# Swapping side chains on a minibinder for a bacterial monooxygenase

The target is antibiotic biosynthesis monooxygenase from Thermogemmatispora sp.

Target sequence: MYGTVAHCRIKPGSEAHLLAELRQFEQAQVPGAIATLVYRMDADAQECYIVVVFSDREAYLTNARSVEQDQRYRRMLSWLEGPPEWHDGEIIAPVGSLRPGQQPGQ

Starting minibinder: SKMEEDFKKLLEEIKELKKKGASLDEIAEKIEDFLRKNIGAKHVRPGNVSLLLKRLQETGDYAEAFEDLVLRFPNMPPDYFRDILAVLQ

Folding the sequences together gives this model.
Amino acid sequence: MYGTVAHCRIKPGSEAHLLAELRQFEQAQVPGAIATLVYRMDADAQECYIVVVFSDREAYLTNARSVEQDQRYRRMLSWLEGPPEWHDGEIIAPVGSLRPGQQPGQ
Amino acid sequence: SKMEEDFKKLLEEIKELKKKGASLDEIAEKIEDFLRKNIGAKHVRPGNVSLLLKRLQETGDYAEAFEDLVLRFPNMPPDYFRDILAVLQ
Repeated sequence: MYGTVAHCRIKPGSEAHLLAELRQFEQAQVPGAIATLVYRMDADAQECYIVVVFSDREAYLTNARSVEQDQRYRRMLSWLEGPPEWHDGEIIAPVGSLRPGQQPGQ
Repeated sequence: SKMEEDFKKLLEEIKELKKKGASLDEIAEKIEDFLRKNIGAKHVRPGNVSLLLKRLQETGDYAEAFEDLVLRFPNMPPDYFRDILAVLQ
């Protein structure tokens, strides 16, 4: 599995717009996309981390280089106080499951 | 300092590639490599410059291309993008 941890700041009042972009991404059913998590940080509600998980690096890069993703990224930039910092990498220990009210090892 | 030297080399590489009829993808990769080196890979999405240059070729809109580069790469001096676009024209 492969993906990114993106660090950014959301413009005041723009969280709902960012979440709408994420729903559109989910609805697009991008090949190899597995999960997206968005953290609103406790210390600063504008600070956010976006975790994206793909099946493999090739699927991740194919989406990143696509016209469709480039258009999503350009719209997303309008809701942020600046471009994210992207930390792309291999996911070496994917353990547990994501269900409401269930958190292994938290 | 070193970024200015790297930028002058980039402009000469783009001029040479354009003269040889290189693809937009090849030119874009040189620009992306320069950006990764000078502002960090964490600030450069794969294919952003390639798609921008393809849109520029289709539209001829240099002002839009300049504004898009500044939006995506606010840590770069805007004059570098103005000079890159001038060489491509």

All structures and binding outcomes here are computed predictions, not measurements.

## p.Arg72Tyr

Is predicted binding preserved, improved or reduced following p.Arg72Tyr?

Result: Reduced. In the binder's fourth helix, Arg72 forms a salt bridge with target Asp70. Tyrosine hydrogen-bonds there instead and rests against target Tyr73, Arg74 and Leu77. New salt bridges form elsewhere, but binder Arg45 loses its bridge to target Asp88, which may contribute to the drop. The starting design remains the baseline.

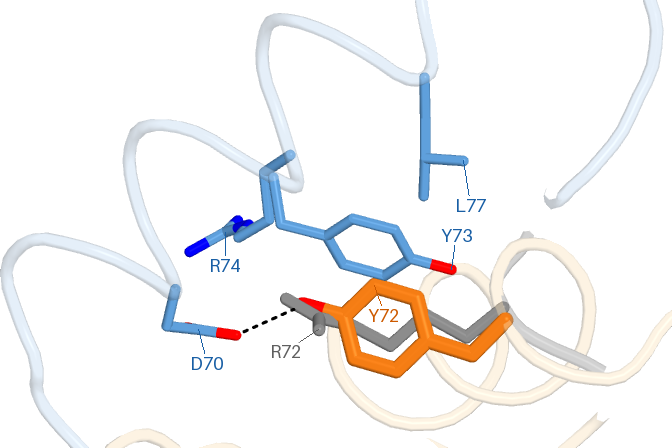
p.Arg72Tyr beside target Asp70, Tyr73, Arg74 and Leu77, with the old side chain gray, the new one orange and target residues blue. The close-ups each come from a single predicted structure, whose polar contacts are dashed; the description keeps to bonds found in a majority of the models.

## p.Arg45Ala

Does the modelled p.Arg45Ala variant hold the target more tightly?

Result: Seemingly not; its predicted grip loosens sharply. The binder's loop residue Arg45 hydrogen-bonds to target Tyr60, pairs with Asp88 and lies against Tyr73 and Trp86. Alanine keeps only the Trp86 contact, probably too little in this setting.

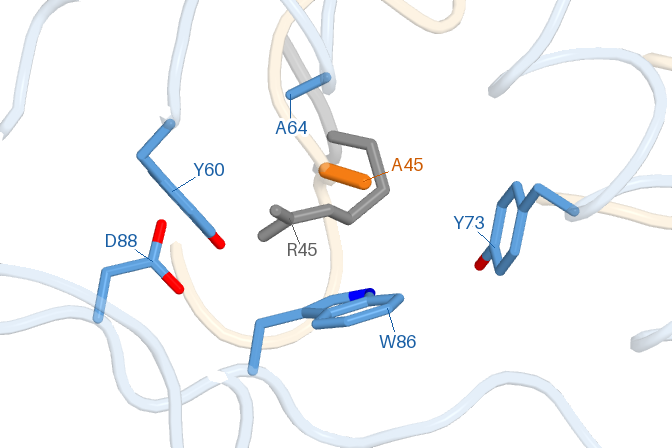
p.Arg45Ala with target Tyr60, Tyr73, Trp86 and Asp88.

## p.Leu51Gly

Would ordering p.Leu51Gly give me a better predicted binder?

Result: Yes, a better one is predicted. Leu51, in the binder's third helix, sits against target Val67 and Asp70, whereas glycine only grazes that surface. Removing the bulk may let the helix settle closer: binder Ser50 now meets target Arg65, and the backbone of binder Leu52 hydrogen-bonds to target Asp70. Despite some lost contacts elsewhere, this variant becomes the baseline.

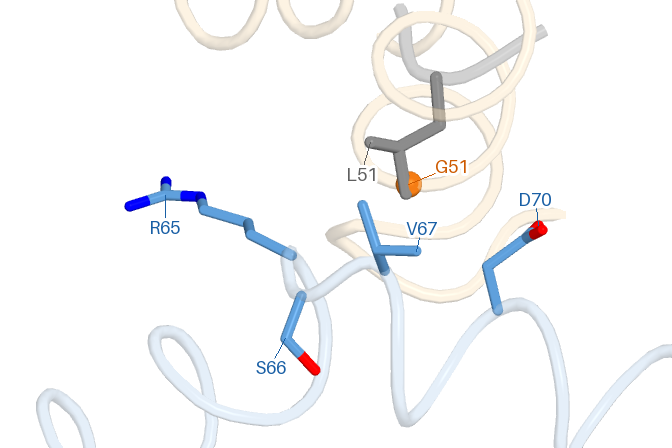
p.Leu51Gly with target Arg65, Ser66, Val67 and Asp70.

## p.Gly47Tyr + p.Asn48Tyr + p.Arg55Glu

What happens to predicted binding following p.Gly47Tyr + p.Asn48Tyr + p.Arg55Glu?

Result: It is greatly reduced. Binder Gly47 and Asn48 only brush the target, and binder Arg55 sits near the like charge of target Arg74. The variant cannot be placed reliably, so contacts offer no explanation, though the bulky tyrosines may not fit.

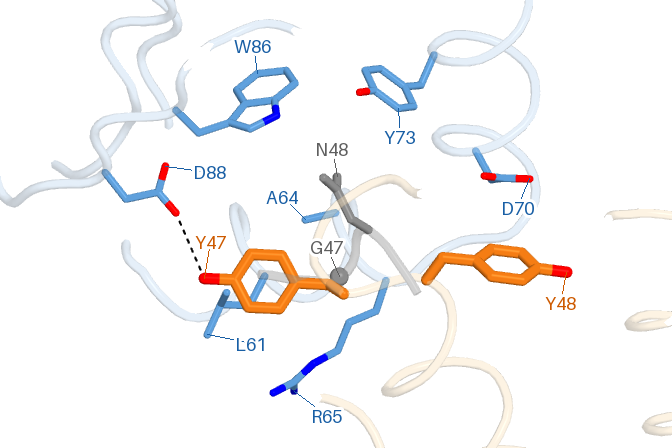
p.Gly47Tyr and p.Asn48Tyr with target Ala64, Arg65, Tyr73 and Trp86.

## p.Arg45Ala + p.Pro46Asn + p.Arg72Tyr

Is p.Arg45Ala + p.Pro46Asn + p.Arg72Tyr expected to hold on more tightly?

Result: Seemingly yes; the predicted grip tightens. In the binder's loop, Ala45 stays against target Trp86, while position 46 trades contact with target Leu61 for a hydrogen bond to Asp88. Binder Tyr72 hydrogen-bonds to target Asp70 and spreads across Tyr73, Arg74 and Leu77, removing a positive charge beside Arg74.

Both p.Arg45Ala and p.Arg72Tyr hurt alone in the starting design, so context matters, whether it comes from Gly51, Asn46 or the combination. All three swaps join the baseline.

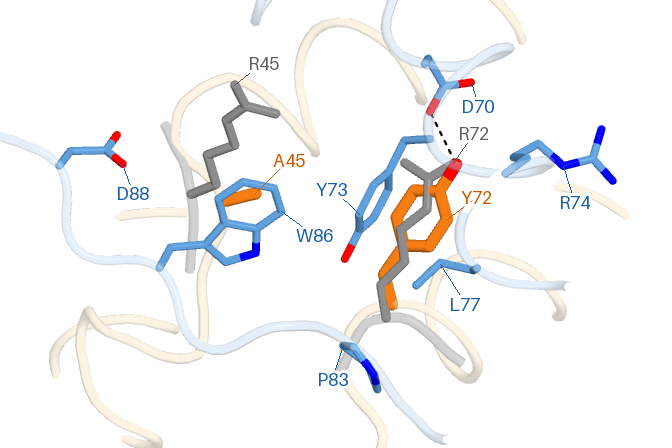
p.Arg72Tyr and p.Arg45Ala with target Asp70, Tyr73, Arg74, Leu77 and Trp86.

## p.Asn48Met + p.Lys54Asp + p.Arg55Tyr

Should I expect a better binder from p.Asn48Met + p.Lys54Asp + p.Arg55Tyr?

Result: No, a far worse one is predicted. These third-helix positions lose their hold on target Tyr73, Arg65, Asp70 and Arg74. Binder Tyr55 instead meets target His17, suggesting a move to another surface, and binder Asp54 finds no consistent partner.

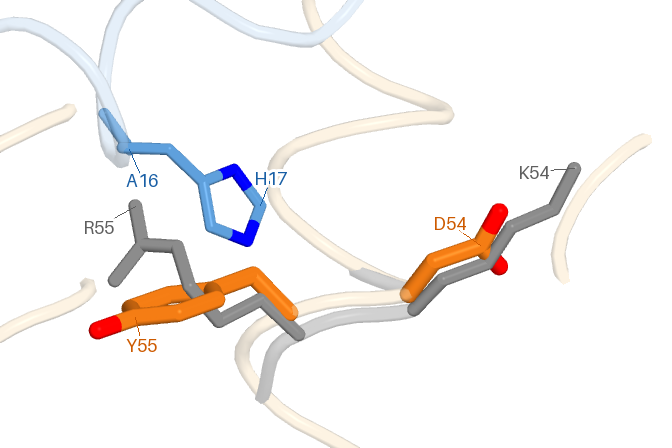
p.Arg55Tyr and p.Lys54Asp with target Ala16 and His17, the old binder overlaid on the new pose.

## p.Ala41Ser + p.Glu64Asp + p.Leu71Lys

Is computed binding preserved, improved or reduced following p.Ala41Ser + p.Glu64Asp + p.Leu71Lys?

Result: Roughly preserved. Binder position 41 stays peripheral, and the shorter Asp64 keeps the salt bridge to target Arg74. Binder Lys71 largely gives up leucine's contact with target Leu77. The baseline stays as it is.

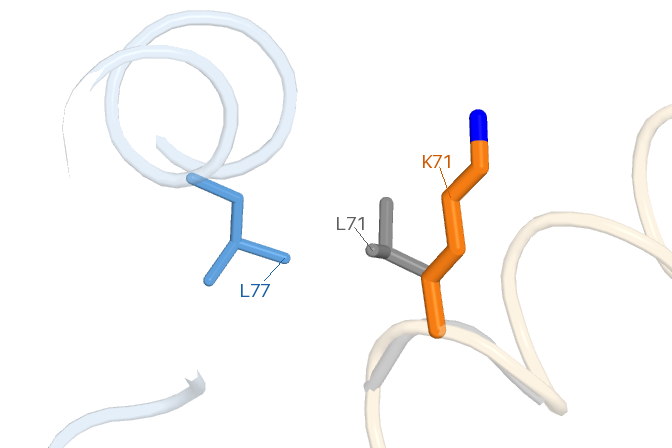
p.Leu71Lys with target Leu77.

## p.Lys54Glu

Does p.Lys54Glu tighten the modelled hold on the target?

Result: Seemingly not; the predicted grip loosens. Binder Lys54 hydrogen-bonds to the backbone of target Arg65. Glutamate cannot donate that bond and rests on target Val67 instead. A new backbone bond from binder Gly51 to target Arg65 apparently does not compensate.

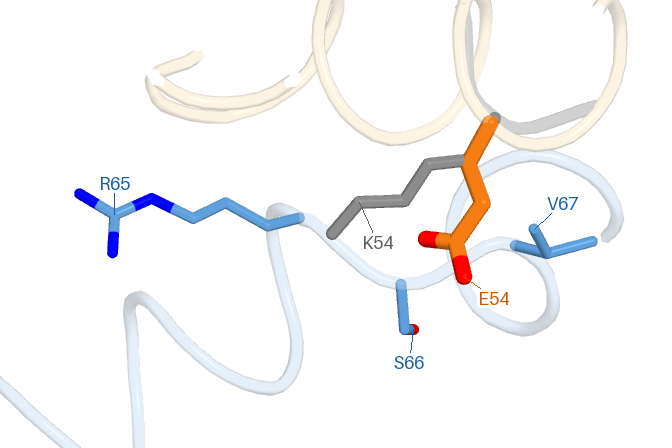
p.Lys54Glu with target Arg65, Ser66 and Val67.

## p.Ala45Gly + p.Asn46Pro + p.Tyr72Arg

Would ordering p.Ala45Gly + p.Asn46Pro + p.Tyr72Arg get me a better predicted binder?

Result: No, a worse one is predicted. Glycine scarcely reaches target Trp86, and proline touches target Asp88 without asparagine's hydrogen bond. Arginine regains the salt bridge to target Asp70 but loses tyrosine's packing against Arg74 and Leu77. Any of these losses could contribute.

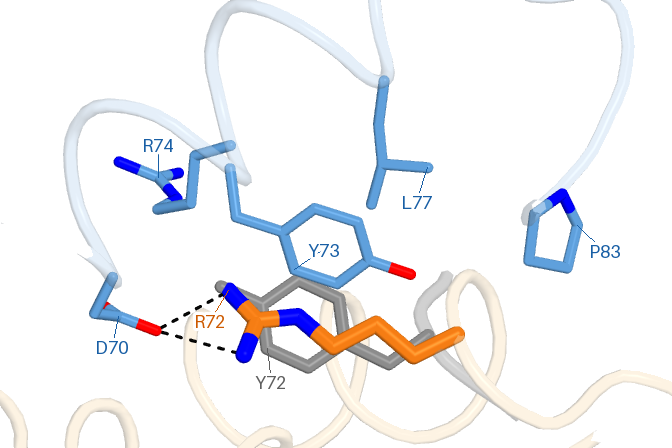
p.Tyr72Arg with target Asp70, Tyr73, Arg74 and Leu77.

## p.Gly47Thr + p.Glu64Gln + p.Leu71Met

How does predicted binding respond to p.Gly47Thr + p.Glu64Gln + p.Leu71Met?

Result: It is greatly reduced. Threonine adds hydrogen bonds to the backbone of target Ala64 and Arg65, and methionine keeps the contact with target Leu77. Neutral glutamine, however, loses the salt bridge to target Arg74. That loss, or a loop that needs glycine's flexibility, may outweigh the gains.

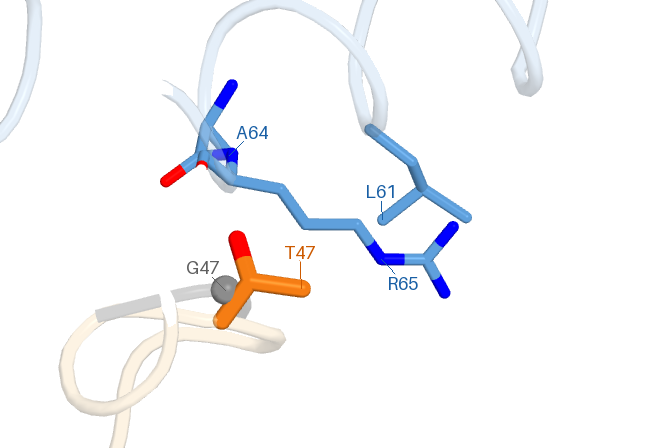
p.Gly47Thr with target Leu61, Ala64 and Arg65.

## p.Gly51His

Does the modelled p.Gly51His variant grip more tightly?

Result: Seemingly not; its predicted hold is far weaker. Where glycine hardly touches, histidine presses against target Arg65, Ser66, Gln69, Asp70 and Tyr73 and hydrogen-bonds to Asp70. More contacts need not mean a better fit: like leucine, histidine may prop the helix away from its preferred position.

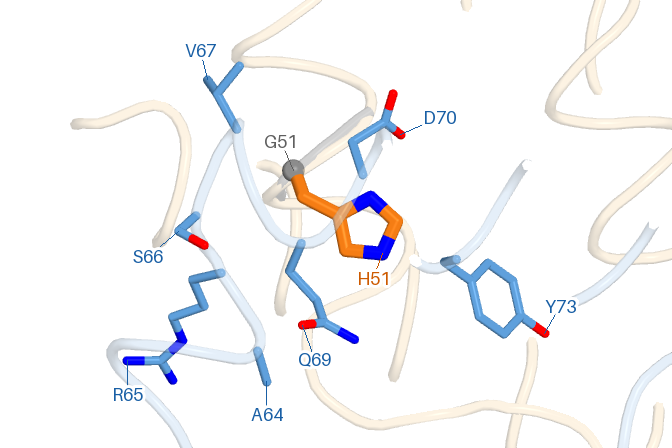
p.Gly51His with target Arg65, Ser66, Gln69, Asp70 and Tyr73.

## p.Leu71His

Would p.Leu71His give me a better predicted binder than I have now?

Result: No, a roughly equivalent one is expected. Histidine leaves target Leu77 and only skims Pro83. As with lysine at this fourth-helix position, losing the leucine contact seems to cost little. The baseline keeps Leu71.

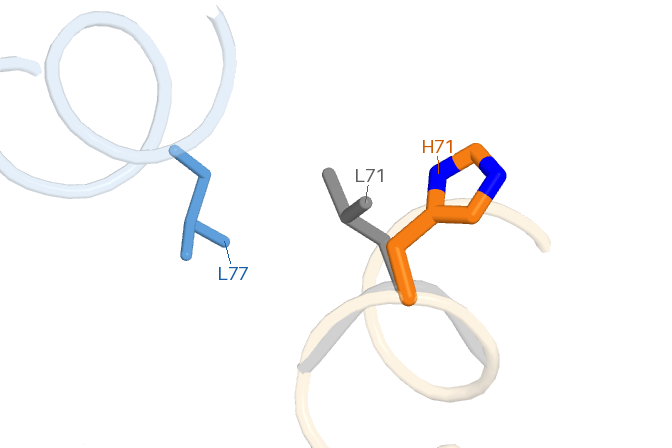
p.Leu71His with target Leu77.

## p.Lys42His + p.Gly47His + p.Arg55Gln

Is predicted binding preserved, improved or reduced following p.Lys42His + p.Gly47His + p.Arg55Gln?

Result: Greatly reduced. In the baseline, binder Lys42 lies along target Glu85 to His87, and binder Arg55 pairs with target Asp70. The variant has no trustworthy pose to compare. Every variant replacing binder Gly47 has fared badly, though none changes it alone.

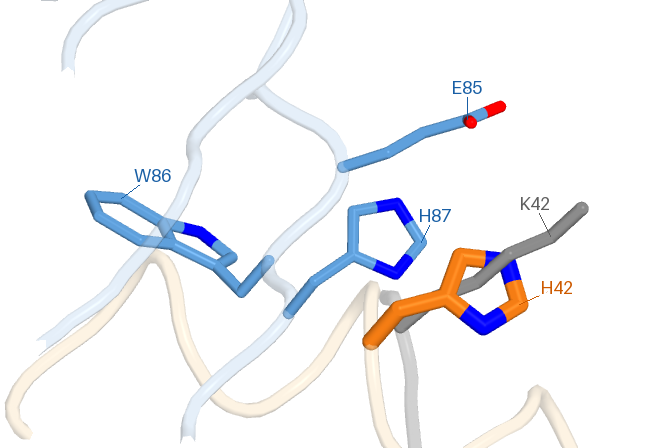
p.Lys42His with target Glu85, Trp86 and His87, the variant overlaid on the baseline's pose.

## p.Val44Thr

Is p.Val44Thr predicted to hold the target more tightly?

Result: Seemingly not; the computed grip loosens dramatically. Binder Val44 only grazes target Trp86, yet with similarly sized threonine the binder shifts and its Tyr72 loses contact with target Arg74. Direct contacts explain little here; perhaps the nonpolar valine helps shape the loop.

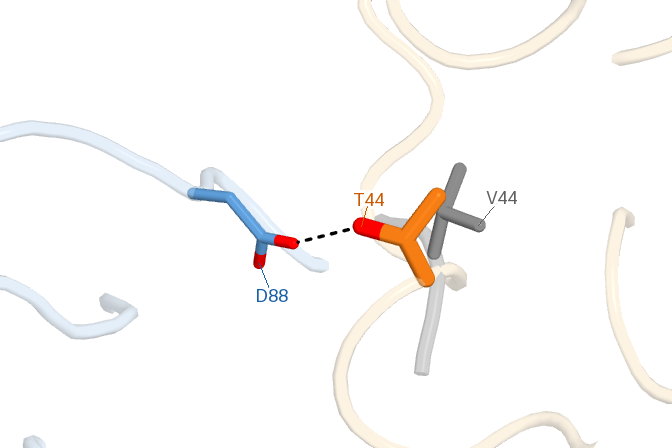
p.Val44Thr with target Asp88, the old binder overlaid on the new pose.

## p.Arg55Tyr

Should I expect a better binder if I order p.Arg55Tyr?

Result: No, the prediction is about equivalent. Tyrosine gives up the salt bridge to target Asp70, but removes a like charge near Arg74 and lies against Val67 and Gln71. These effects may cancel, and the baseline keeps Arg55.

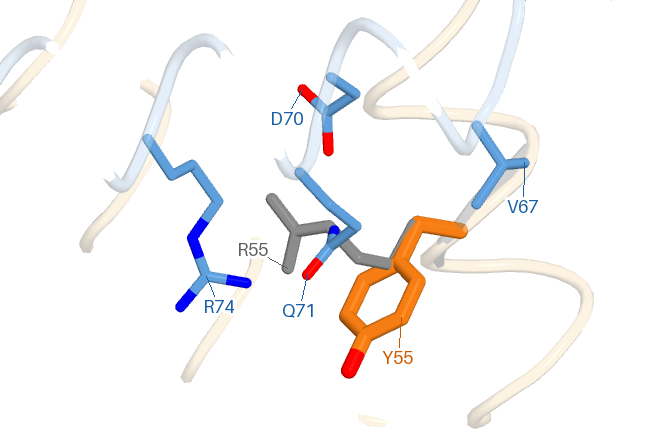
p.Arg55Tyr with target Val67, Asp70, Gln71 and Arg74.

## p.Lys42Glu + p.Asn48Gln + p.Glu58Lys

What becomes of computed binding after p.Lys42Glu + p.Asn48Gln + p.Glu58Lys?

Result: It is roughly preserved. Despite its reversed charge, binder Glu42 keeps the backbone hydrogen bond to target Trp86, a bond that uses no side-chain atoms. Binder positions 48 and 58 ease off target Tyr73 and Val67, while binder Gly51 gains a backbone bond to target Arg65. The baseline is unchanged.

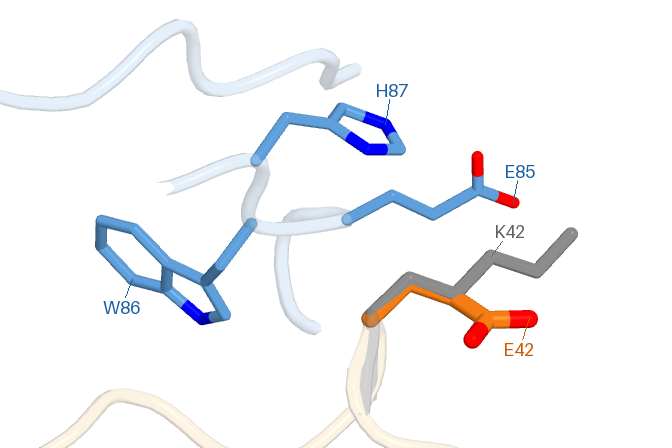
p.Lys42Glu with target Glu85, Trp86 and His87.

## p.Ala45Arg + p.Gly51Leu + p.Tyr72Arg

Does p.Ala45Arg + p.Gly51Leu + p.Tyr72Arg strengthen the modelled grip?

Result: Seemingly not; it is predicted to be far looser. The restored Arg45 and Leu51 touch more of the target, but binder Ser50 and Lys54 let go of target Arg65, and binder Arg72 lacks tyrosine's broad packing. Only Asn46 still differs from the start, so it apparently cannot sustain the gains alone.

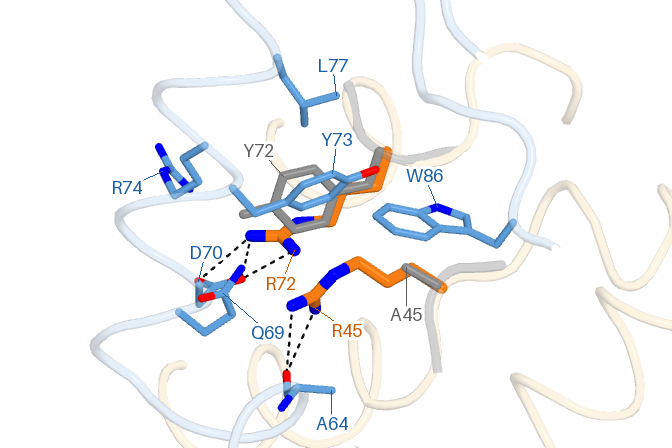
p.Tyr72Arg and p.Ala45Arg with target Ala64, Asp70, Tyr73, Arg74 and Trp86.

## What this target wants

The best design carries p.Arg45Ala + p.Pro46Asn + p.Leu51Gly + p.Arg72Tyr. It is predicted to bind far better than the start, with a confidently modelled interface.

Final sequence: SKMEEDFKKLLEEIKELKKKGASLDEIAEKIEDFLRKNIGAKHVANGNVSGLLKRLQETGDYAEAFEDLVLYFPNMPPDYFRDILAVLQ

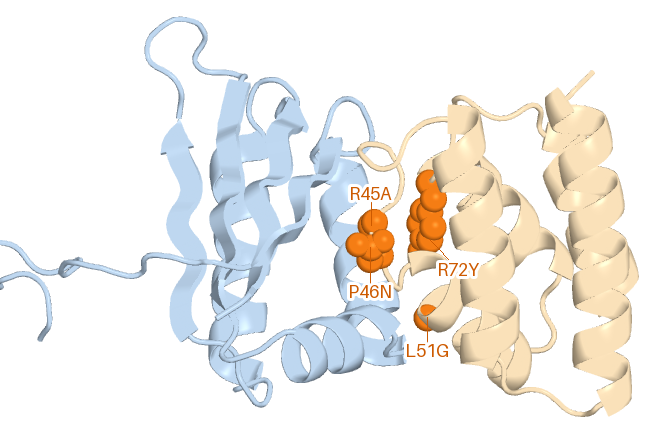
The final complex, with the target pale blue, the binder pale orange and side chains that differ from the start as orange spheres.

The predictions favor a binder loop that follows the target's Glu85 to Asp88 strand. Binder position 42 supplies a backbone bond to target Trp86 and appears to accept either charge. Small Ala45 rests on that tryptophan, and polar Asn46 bonds to target Asp88. These two are favored in combination with Gly51 and with aromatic Tyr72, which covers target Tyr73, Arg74 and Leu77.

Against the target's helical surface, the predictions favor glycine at binder position 51 and a hydrogen-bond donor such as lysine at 54. Acidic binder residues 64 and 68 pair with target Arg74, though neither is tested alone. Positions 55 and 71 allow some variation.

The predictions argue against bulk at binder position 51, glutamate at 54 and polar threonine in place of Val44. Replacing binder Gly47 also looks risky, although that evidence comes only from combined swaps.